# Antibody edits against TusB

The target is the sulfurtransferase TusB from Methylomonas: MLHIVASSPVRPEWLERIGSGDDVVLLDAAALSARAGHRDNPLLQSVLDRECGVFVLREYAEACGLAPDAAMAGVAWTDYAGLVDLTVKHPVAHTWR

The starting antibody Fv, numbered sequentially along each chain: VH: EVQLVESGGGLVKPGGSLKLSCTASGFTFSDYAMSWVRQTPEKRLEWVAFISDDGSEKYYPDTVKGRFTISRDNAENTLYLQMSSLKSEDTAIYYCARISNDDFKYWGLGTTLTVSS VL: DIQMTQSPSSLSASLGGRVTITCKASQDITMWLAWYQHKPGKGPRLLIHYTSARQPGIPSRFSGSGSGRDYSFSISNLEPEDVATYYCLQFRRLWSFGAGTKLELK

Here is the predicted structure of the unmutated complex.
Amino acid sequence: MLHIVASSPVRPEWLERIGSGDDVVLLDAAALSARAGHRDNPLLQSVLDRECGVFVLREYAEACGLAPDAAMAGVAWTDYAGLVDLTVKHPVAHTWR
Amino acid sequence: EVQLVESGGGLVKPGGSLKLSCTASGFTFSDYAMSWVRQTPEKRLEWVAFISDDGSEKYYPDTVKGRFTISRDNAENTLYLQMSSLKSEDTAIYYCARISNDDFKYWGLGTTLTVSS
Amino acid sequence: DIQMTQSPSSLSASLGGRVTITCKASQDITMWLAWYQHKPGKGPRLLIHYTSARQPGIPSRFSGSGSGRDYSFSISNLEPEDVATYYCLQFRRLWSFGAGTKLELK
């Protein structure tokens, strides 16, 4: 499943049932949750530890002033073409707001 | 801790057959797709087989298709590679790899196959 | 099949230096590319997932970048333990490795 998270802070109940093979995309204000030191980093780390991808769309991160070297380790930087690939990889997607 | 241990390598003549095994521990084996990857004497890495978590899907590159068969026994936490019609270009170190996020995060130490007259 | 052209085939560099390795894909792989380190007697080690995402425990002196067909991997502040062969892997469609780059220290 693809989990689309569009707001910050990220709520733990949104990702409670995430399993291996799922991916998370951080859109809009949720991109800031990937900043190293953000209070959501432990939750995002638990997603990475379950071997799920955590993706940030480069255009949103750049608009929020988040550079790749300021993000927590393990976060993947994608663009719109990569997002399309994720929607093809996952026939089921859910958006959390 | 994830561990993958390959076995069954050896010396085989061209046209021969050999079966490799990989025993997995430290994770729920049946939840993960698995792969075999080989390193040639020229130090090239080549993917050679994929099997889905439940064994329902298998993929091979053209170089081995029809000659190699990947299989798994989820009750025994074991991955297999049955190789037949072996050629000298199949000489390699064969690694068992677990698929994580669509790439190969965990690997064994490898087992060596030599195909020689 | 997606072919990966990796260059150079070998490098020699000094301690504390910086090296860059490139991979070019035969078609757009939309950042589905990983970098591996391989030392004799061990299985390959995943360093970087999805172009630039460093794995846990990988020092920041390792970095990756790129898009489309063109990808780069760099090591700064070279240390003796960096002597290894490095490979790119595309994983957009099945799996294809670059031919590898052998890194040695002067």
């Amino acid at each position: 499943m693809l989990h689309i998270v569009a707001s910050s802070p990220v709520r733990p109940e949104w990702l409670e049932r995430i399993g291996s093979g799922d991916d998370v995309v951080l859109l809009d204000a949720a991109a800031l949750s990937a900043r190293a030191g953000h209070r959501d980093n432990p939750l995002l780390q638990s997603v990475l530890d379950r071997e799920c991808g955590v993706f940030v769309l480069r255009e949103y991160a750049e608009a929020c002033g988040l550079a790749p070297d300021a993000a927590m380790a393990g976060v993947a930087w994608t663009d719109y073409a990569g997002l399309v690939d994720l929607t093809v990889k996952h026939p089921v997607a859910h958006t959390w707001r | 801790e994830v561990q993958l241990v390959e076995s069954g390598g050896g010396l085989v003549k061209p046209g021969g057959s050999l079966k490799l095994s990989c025993t997995a521990s430290g994770f729920t084996f049946s939840d993960y797709a698995m792969s075999w990857v080989r390193q040639t004497p020229e130090k090239r890495l080549e993917w050679v087989a994929f099997i889905s978590d439940d064994g329902s899907e298998k993929y091979y590159p053209d170089t081995v298709k029809g000659r190699f068969t990947i299989s798994r026994d989820n009750a025994e936490n074991t991955l297999y590679l049955q190789m037949s019609s072996l050629k000298s270009e199949d000489t390699a170190i064969y690694y068992c790899a677990r698929i994580s996020n669509d790439d190969f995060k965990y690997w064994g130490l490898g087992t060596t196959l030599t195909v020689s007259s | 099949d997606i072919q990966m052209t990796q260059s150079p085939s070998s490098l020699s560099a000094s301690l504390g230096g910086r090296v860059t390795i490139t991979c070019k894909a035969s078609q757009d792989i939309t950042m589905w590319l990983a970098w591996y380190q391989h030392k004799p007697g061990k299985g390959p080690r995943l360093l970087i997932h999805y172009t630039s995402a460093r794995q846990p425990g990988i020092p920041s002196r390792f970095s990756g970048s790129g898009s489309g067909r063109d990808y780069s991997f760099s090591i700064s502040n070279l240390e003796p333990e960096d002597v290894a062969t490095y490979y790119c892997l595309q994983f957009r469609r099945l799996w294809s490795f670059g031919a590898g780059t052998k890194l040695e220290l002067k």

All structures and outcomes here are computed predictions about the interface, not measurements.

## Mutant 1

Q: What does heavy Lys58 to Ile, in CDR-H2, do?

A: The modelled interface is essentially unchanged. Neither side chain holds a contact with the target, and the starting design remains the running best.

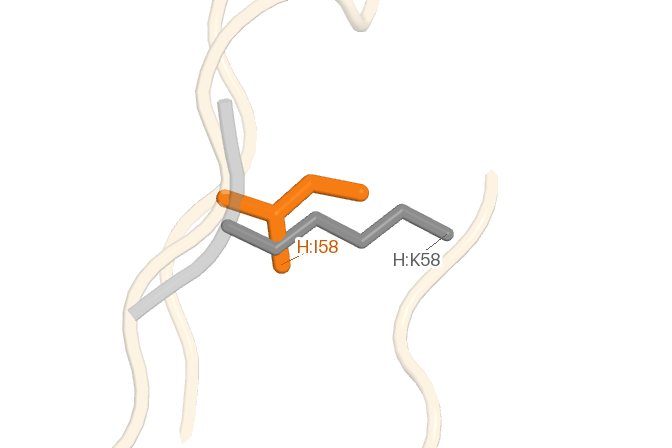
Heavy Lys58 to Ile, with no target residue near enough to draw; close-ups show old side chains gray, new ones orange and target residues blue. These views use one predicted model apiece and draw its polar contacts as dashes; a bond that most other predictions lack is treated as absent in the text.

## Mutant 2

Q: What about heavy Lys105 to Arg, in CDR-H3?

A: The predicted effect is neutral. Lysine has no lasting contact, and arginine only grazes target Leu48 and Glu51. Heavy Asn101 gains a hydrogen bond to the Glu51 backbone, but the edit is not kept.

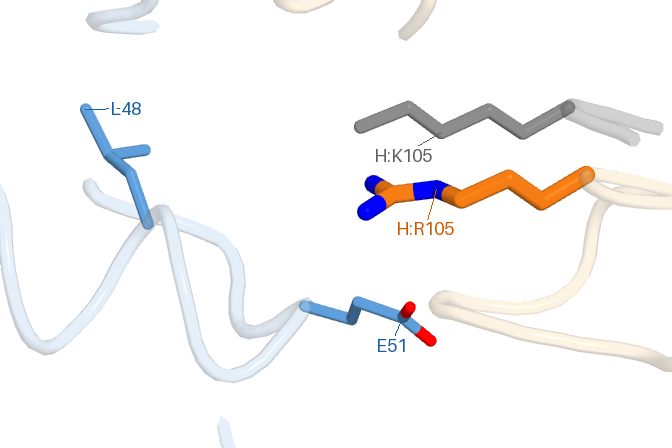
Heavy Lys105 to Arg, with target Leu48 and Glu51.

## Mutant 3

Q: What follows from heavy Arg98 to His, in CDR-H3?

A: The modelled interface deteriorates sharply. Arginine forms a salt bridge with Glu51 in a target loop, whereas the mutant cannot be placed reliably. Histidine, shorter and mostly uncharged, probably cannot replace that bridge. Arg98 stays.

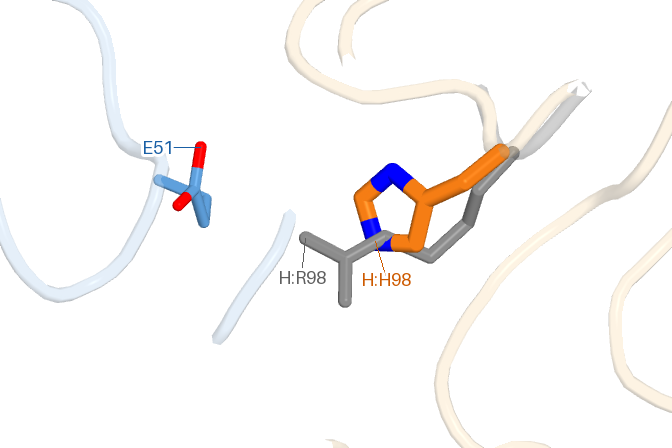
Heavy Arg98 to His, with target Glu51.

## Mutant 4

Q: How do light Thr30 to Leu (CDR-L1) and light Tyr50 to Phe (CDR-L2) fare together?

A: They are predicted to impair binding severely and are dropped. Thr30 hydrogen-bonds to target Asp85, while Tyr50 lies against target Phe55 and Ala76 through Thr78, hydrogen-bonding to Thr78. Both edits remove a hydroxyl, but with no dependable pose, neither can be singled out.

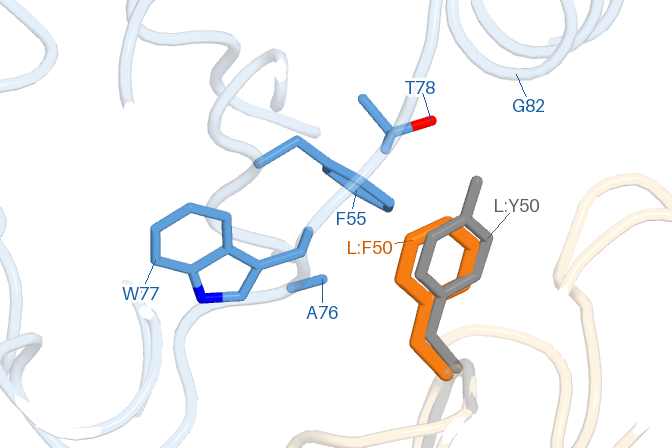
Light Tyr50 to Phe, overlaid on the earlier pose, with target Phe55, Ala76, Trp77 and Thr78.

## Mutant 5

Q: What happens with heavy Tyr106 to Arg (CDR-H3) and light Ser52 to Arg (CDR-L2)?

A: The predicted effect is strongly negative, and both are discarded. The original residues only brush target Glu51 and Trp77, respectively. The mutant's placement is uncertain, so contacts do not explain the loss.

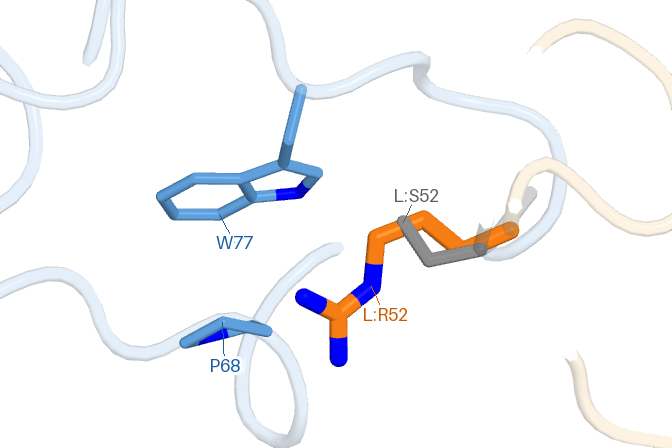
Light Ser52 to Arg, with target Pro68 and Trp77.

## Mutant 6

Q: What comes of heavy Lys105 to Arg with light Ser52 to Asn?

A: The modelled interface improves, making this the running best. Arg105 rests against target Glu51. Where serine only skims target Trp77, Asn52 sits against it and hydrogen-bonds to its backbone. Heavy Tyr32 loses target Ser20, and light Met31 loosens from target Thr78. Since Arg105 alone is neutral, Asn52 probably matters, alone or in combination.

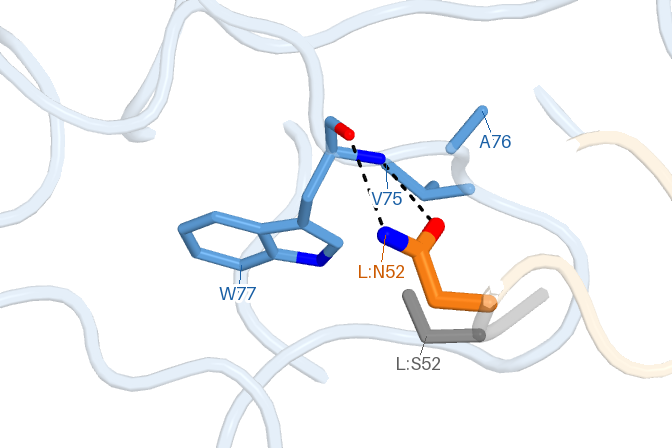
Light Ser52 to Asn, with target Val75, Ala76 and Trp77.

## Mutant 7

Q: What do light Thr30 to Ile and light Ala53 to His (CDR-L2) do?

A: The modelled interaction gets much weaker, and neither is kept. No trustworthy pose emerges. Isoleucine cannot make threonine's hydrogen bond to target Asp85, and histidine may be too bulky where alanine meets target Ala76.

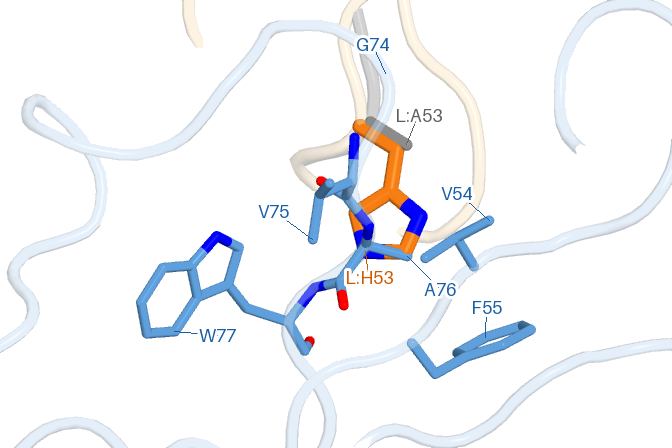
Light Ala53 to His, overlaid on the earlier pose, with target Gly74, Val75 and Ala76.

## Mutant 8

Q: How about heavy Asn101 to Ser and heavy Asp102 to Thr, both in CDR-H3?

A: The pair is predicted to impair binding and is dropped. Position 101 trades a hydrogen bond to the target's Glu51 backbone for one to Asp23. Uncharged Thr102 loses the salt bridge to target Lys89, a plausible but unisolated cause.

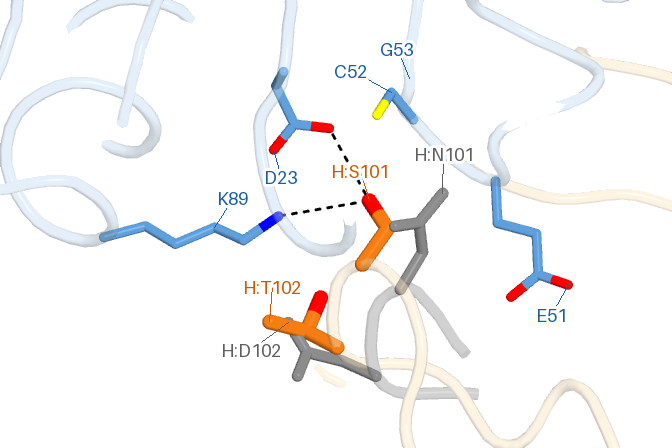
Heavy Asn101 to Ser and Asp102 to Thr, with target Asp23, Glu51 and Lys89.

## Mutant 9

Q: What if heavy Asn101 to Ser accompanies light Thr30 to Ser?

A: The predicted effect is negative, so the running best stands. Ser101 still bonds to the target backbone at Glu51 and adds Gly53, but Ser30 loses threonine's hydrogen bond to target Asp85. Threonine's methyl may help orient its hydroxyl, though either edit could be responsible.

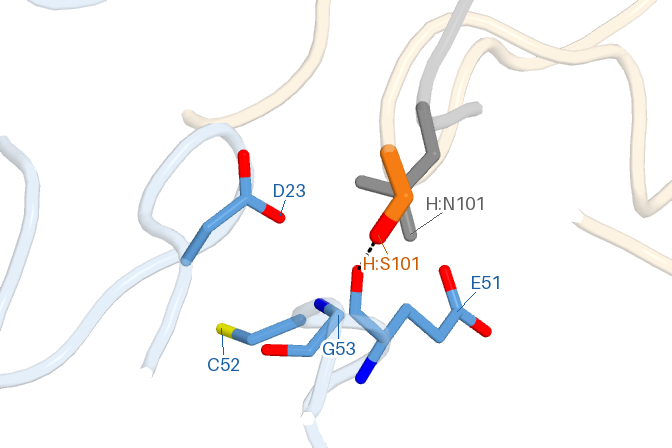
Heavy Asn101 to Ser, with target Glu51, Cys52 and Gly53.

## Mutant 10

Q: What does light Met31 to Ile, in CDR-L1, do?

A: The modelled interaction gets stronger, giving a new running best. Methionine only grazes target Trp77 through Asp79. Isoleucine nestles between the target's strand residues Phe55 and Thr78 and helix residues Gly82 and Leu86. Filling this largely nonpolar patch apparently outweighs light Tyr50 losing its hydrogen bond and packing with Thr78.

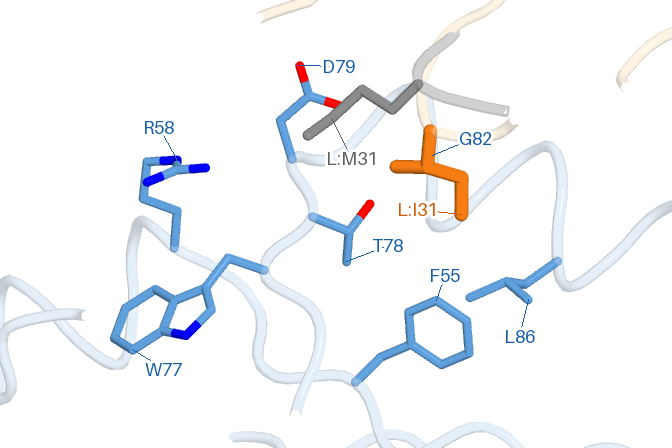
Light Met31 to Ile, with target Phe55, Thr78, Gly82 and Leu86.

## Mutant 11

Q: How do heavy Asn101 to Tyr and light Ile31 to Leu fare?

A: The modelled interface deteriorates greatly, and both are rejected. In the running best, Asn101 hydrogen-bonds to target Asp23 and Lys89. Tyrosine keeps the Asp23 bond and meets Gly53 and Phe55, but loses Lys89. Leu31, branched differently, retains only target Thr78, which light Tyr50 also regains.

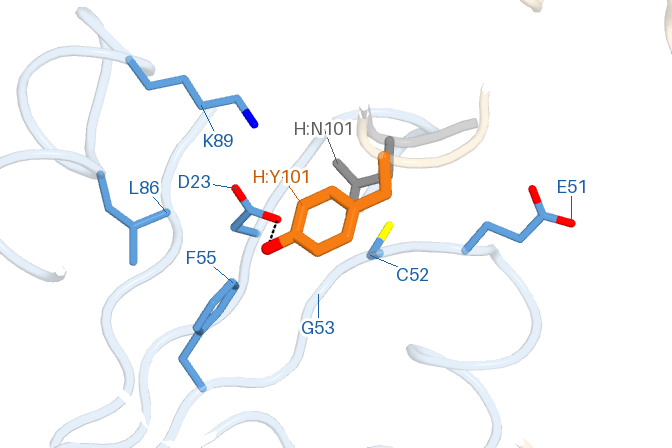
Heavy Asn101 to Tyr, with target Asp23, Gly53, Phe55 and Lys89.

## Mutant 12

Q: What follows from light Asn52 to Asp?

A: The modelled interaction gets weaker, so Asn52 stays. Aspartate still touches target Trp77 but loses the backbone hydrogen bond, probably because it lacks asparagine's amide donor. Light Ile31 also slips off target Leu86.

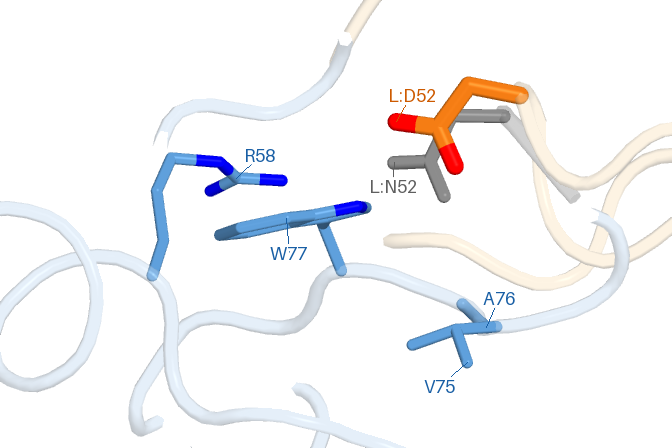
Light Asn52 to Asp, with target Arg58, Ala76 and Trp77.

## Mutant 13

Q: What does heavy Asn101 to Tyr do alone?

A: It is predicted to impair binding and is dropped. Tyrosine lies against target Glu51 and Cys52 and bonds to the Glu51 backbone, giving up Asp23 and Lys89. The larger loss in mutant 11 suggests Leu31 adds its own cost.

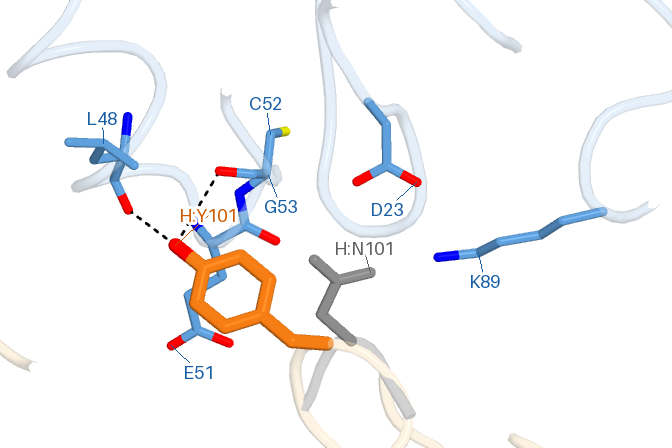
Heavy Asn101 to Tyr, with target Asp23, Glu51, Cys52 and Lys89.

## Mutant 14

Q: What about light Thr30 to Lys with light Asn52 to Phe?

A: The predicted effect is heavily negative, and neither is kept. Both lose their hydrogen bonds, to target Asp85 and Trp77 respectively, leaving glancing contacts. Light Ile31 loses most of its patch. New contacts elsewhere suggest the antibody shifts to accommodate the larger side chains.

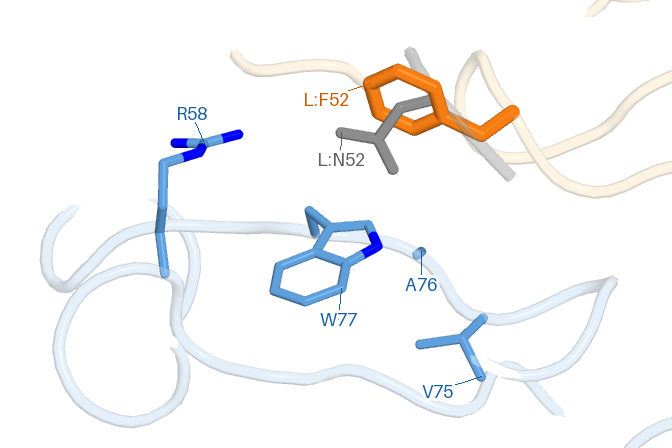
Light Asn52 to Phe, with target Val75, Ala76 and Trp77.

## Mutant 15

Q: What happens with light Phe91 to Tyr, in CDR-L3?

A: The modelled interface improves, and this becomes the running best. Contacts do not explain why: neither ring steadily touches the target, and light Arg54 loses a backbone hydrogen bond to target Gly74.

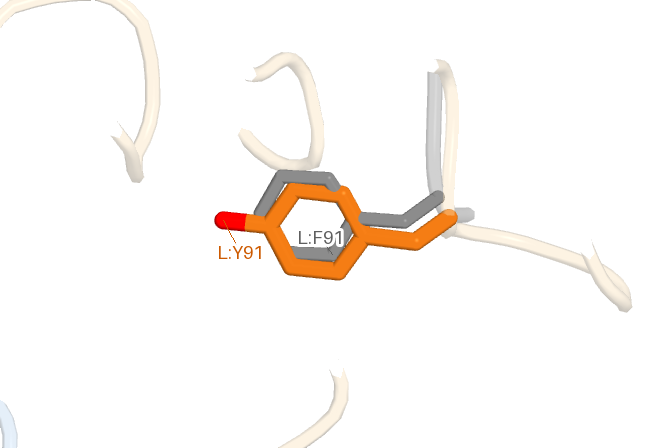
Light Phe91 to Tyr, with no target residue near enough to draw.

## The overall best

Mutant 15 carries heavy Lys105 to Arg and light Met31 to Ile, Ser52 to Asn and Phe91 to Tyr. Its interface is confidently modelled, and it is predicted to bind far better than the starting design.

Its sequence: VH: EVQLVESGGGLVKPGGSLKLSCTASGFTFSDYAMSWVRQTPEKRLEWVAFISDDGSEKYYPDTVKGRFTISRDNAENTLYLQMSSLKSEDTAIYYCARISNDDFRYWGLGTTLTVSS VL: DIQMTQSPSSLSASLGGRVTITCKASQDITIWLAWYQHKPGKGPRLLIHYTNARQPGIPSRFSGSGSGRDYSFSISNLEPEDVATYYCLQYRRLWSFGAGTKLELK

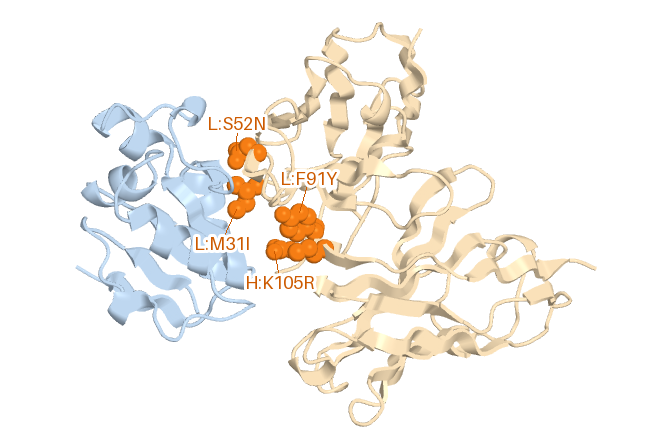
The final complex, with the target pale blue, the antibody pale orange and changed side chains as orange spheres.

## What this target wants

The predictions favor complementary charges: heavy Arg98 at target Glu51, heavy Asp102 at target Lys89 and light Arg92 at target Asp85, though Arg92 is never varied. They favor compact polar side chains where hydrogen bonds form: heavy Asn101 at target Asp23 and Lys89, light Thr30 at target Asp85, and light Asn52 at the target's Trp77 backbone.

The nonpolar patch around target Phe55 and Leu86 suits light Ile31, flanked by light Trp32 and Tyr50. Tyrosine is preferred at light 91, for reasons that remain unclear.

The predictions argue against histidine at heavy 98, tyrosine at heavy 101 and aspartate at light 52. Replacing light Thr30, enlarging light Ala53 or putting bulky residues at light 52 also looks risky, although that evidence comes only from paired edits.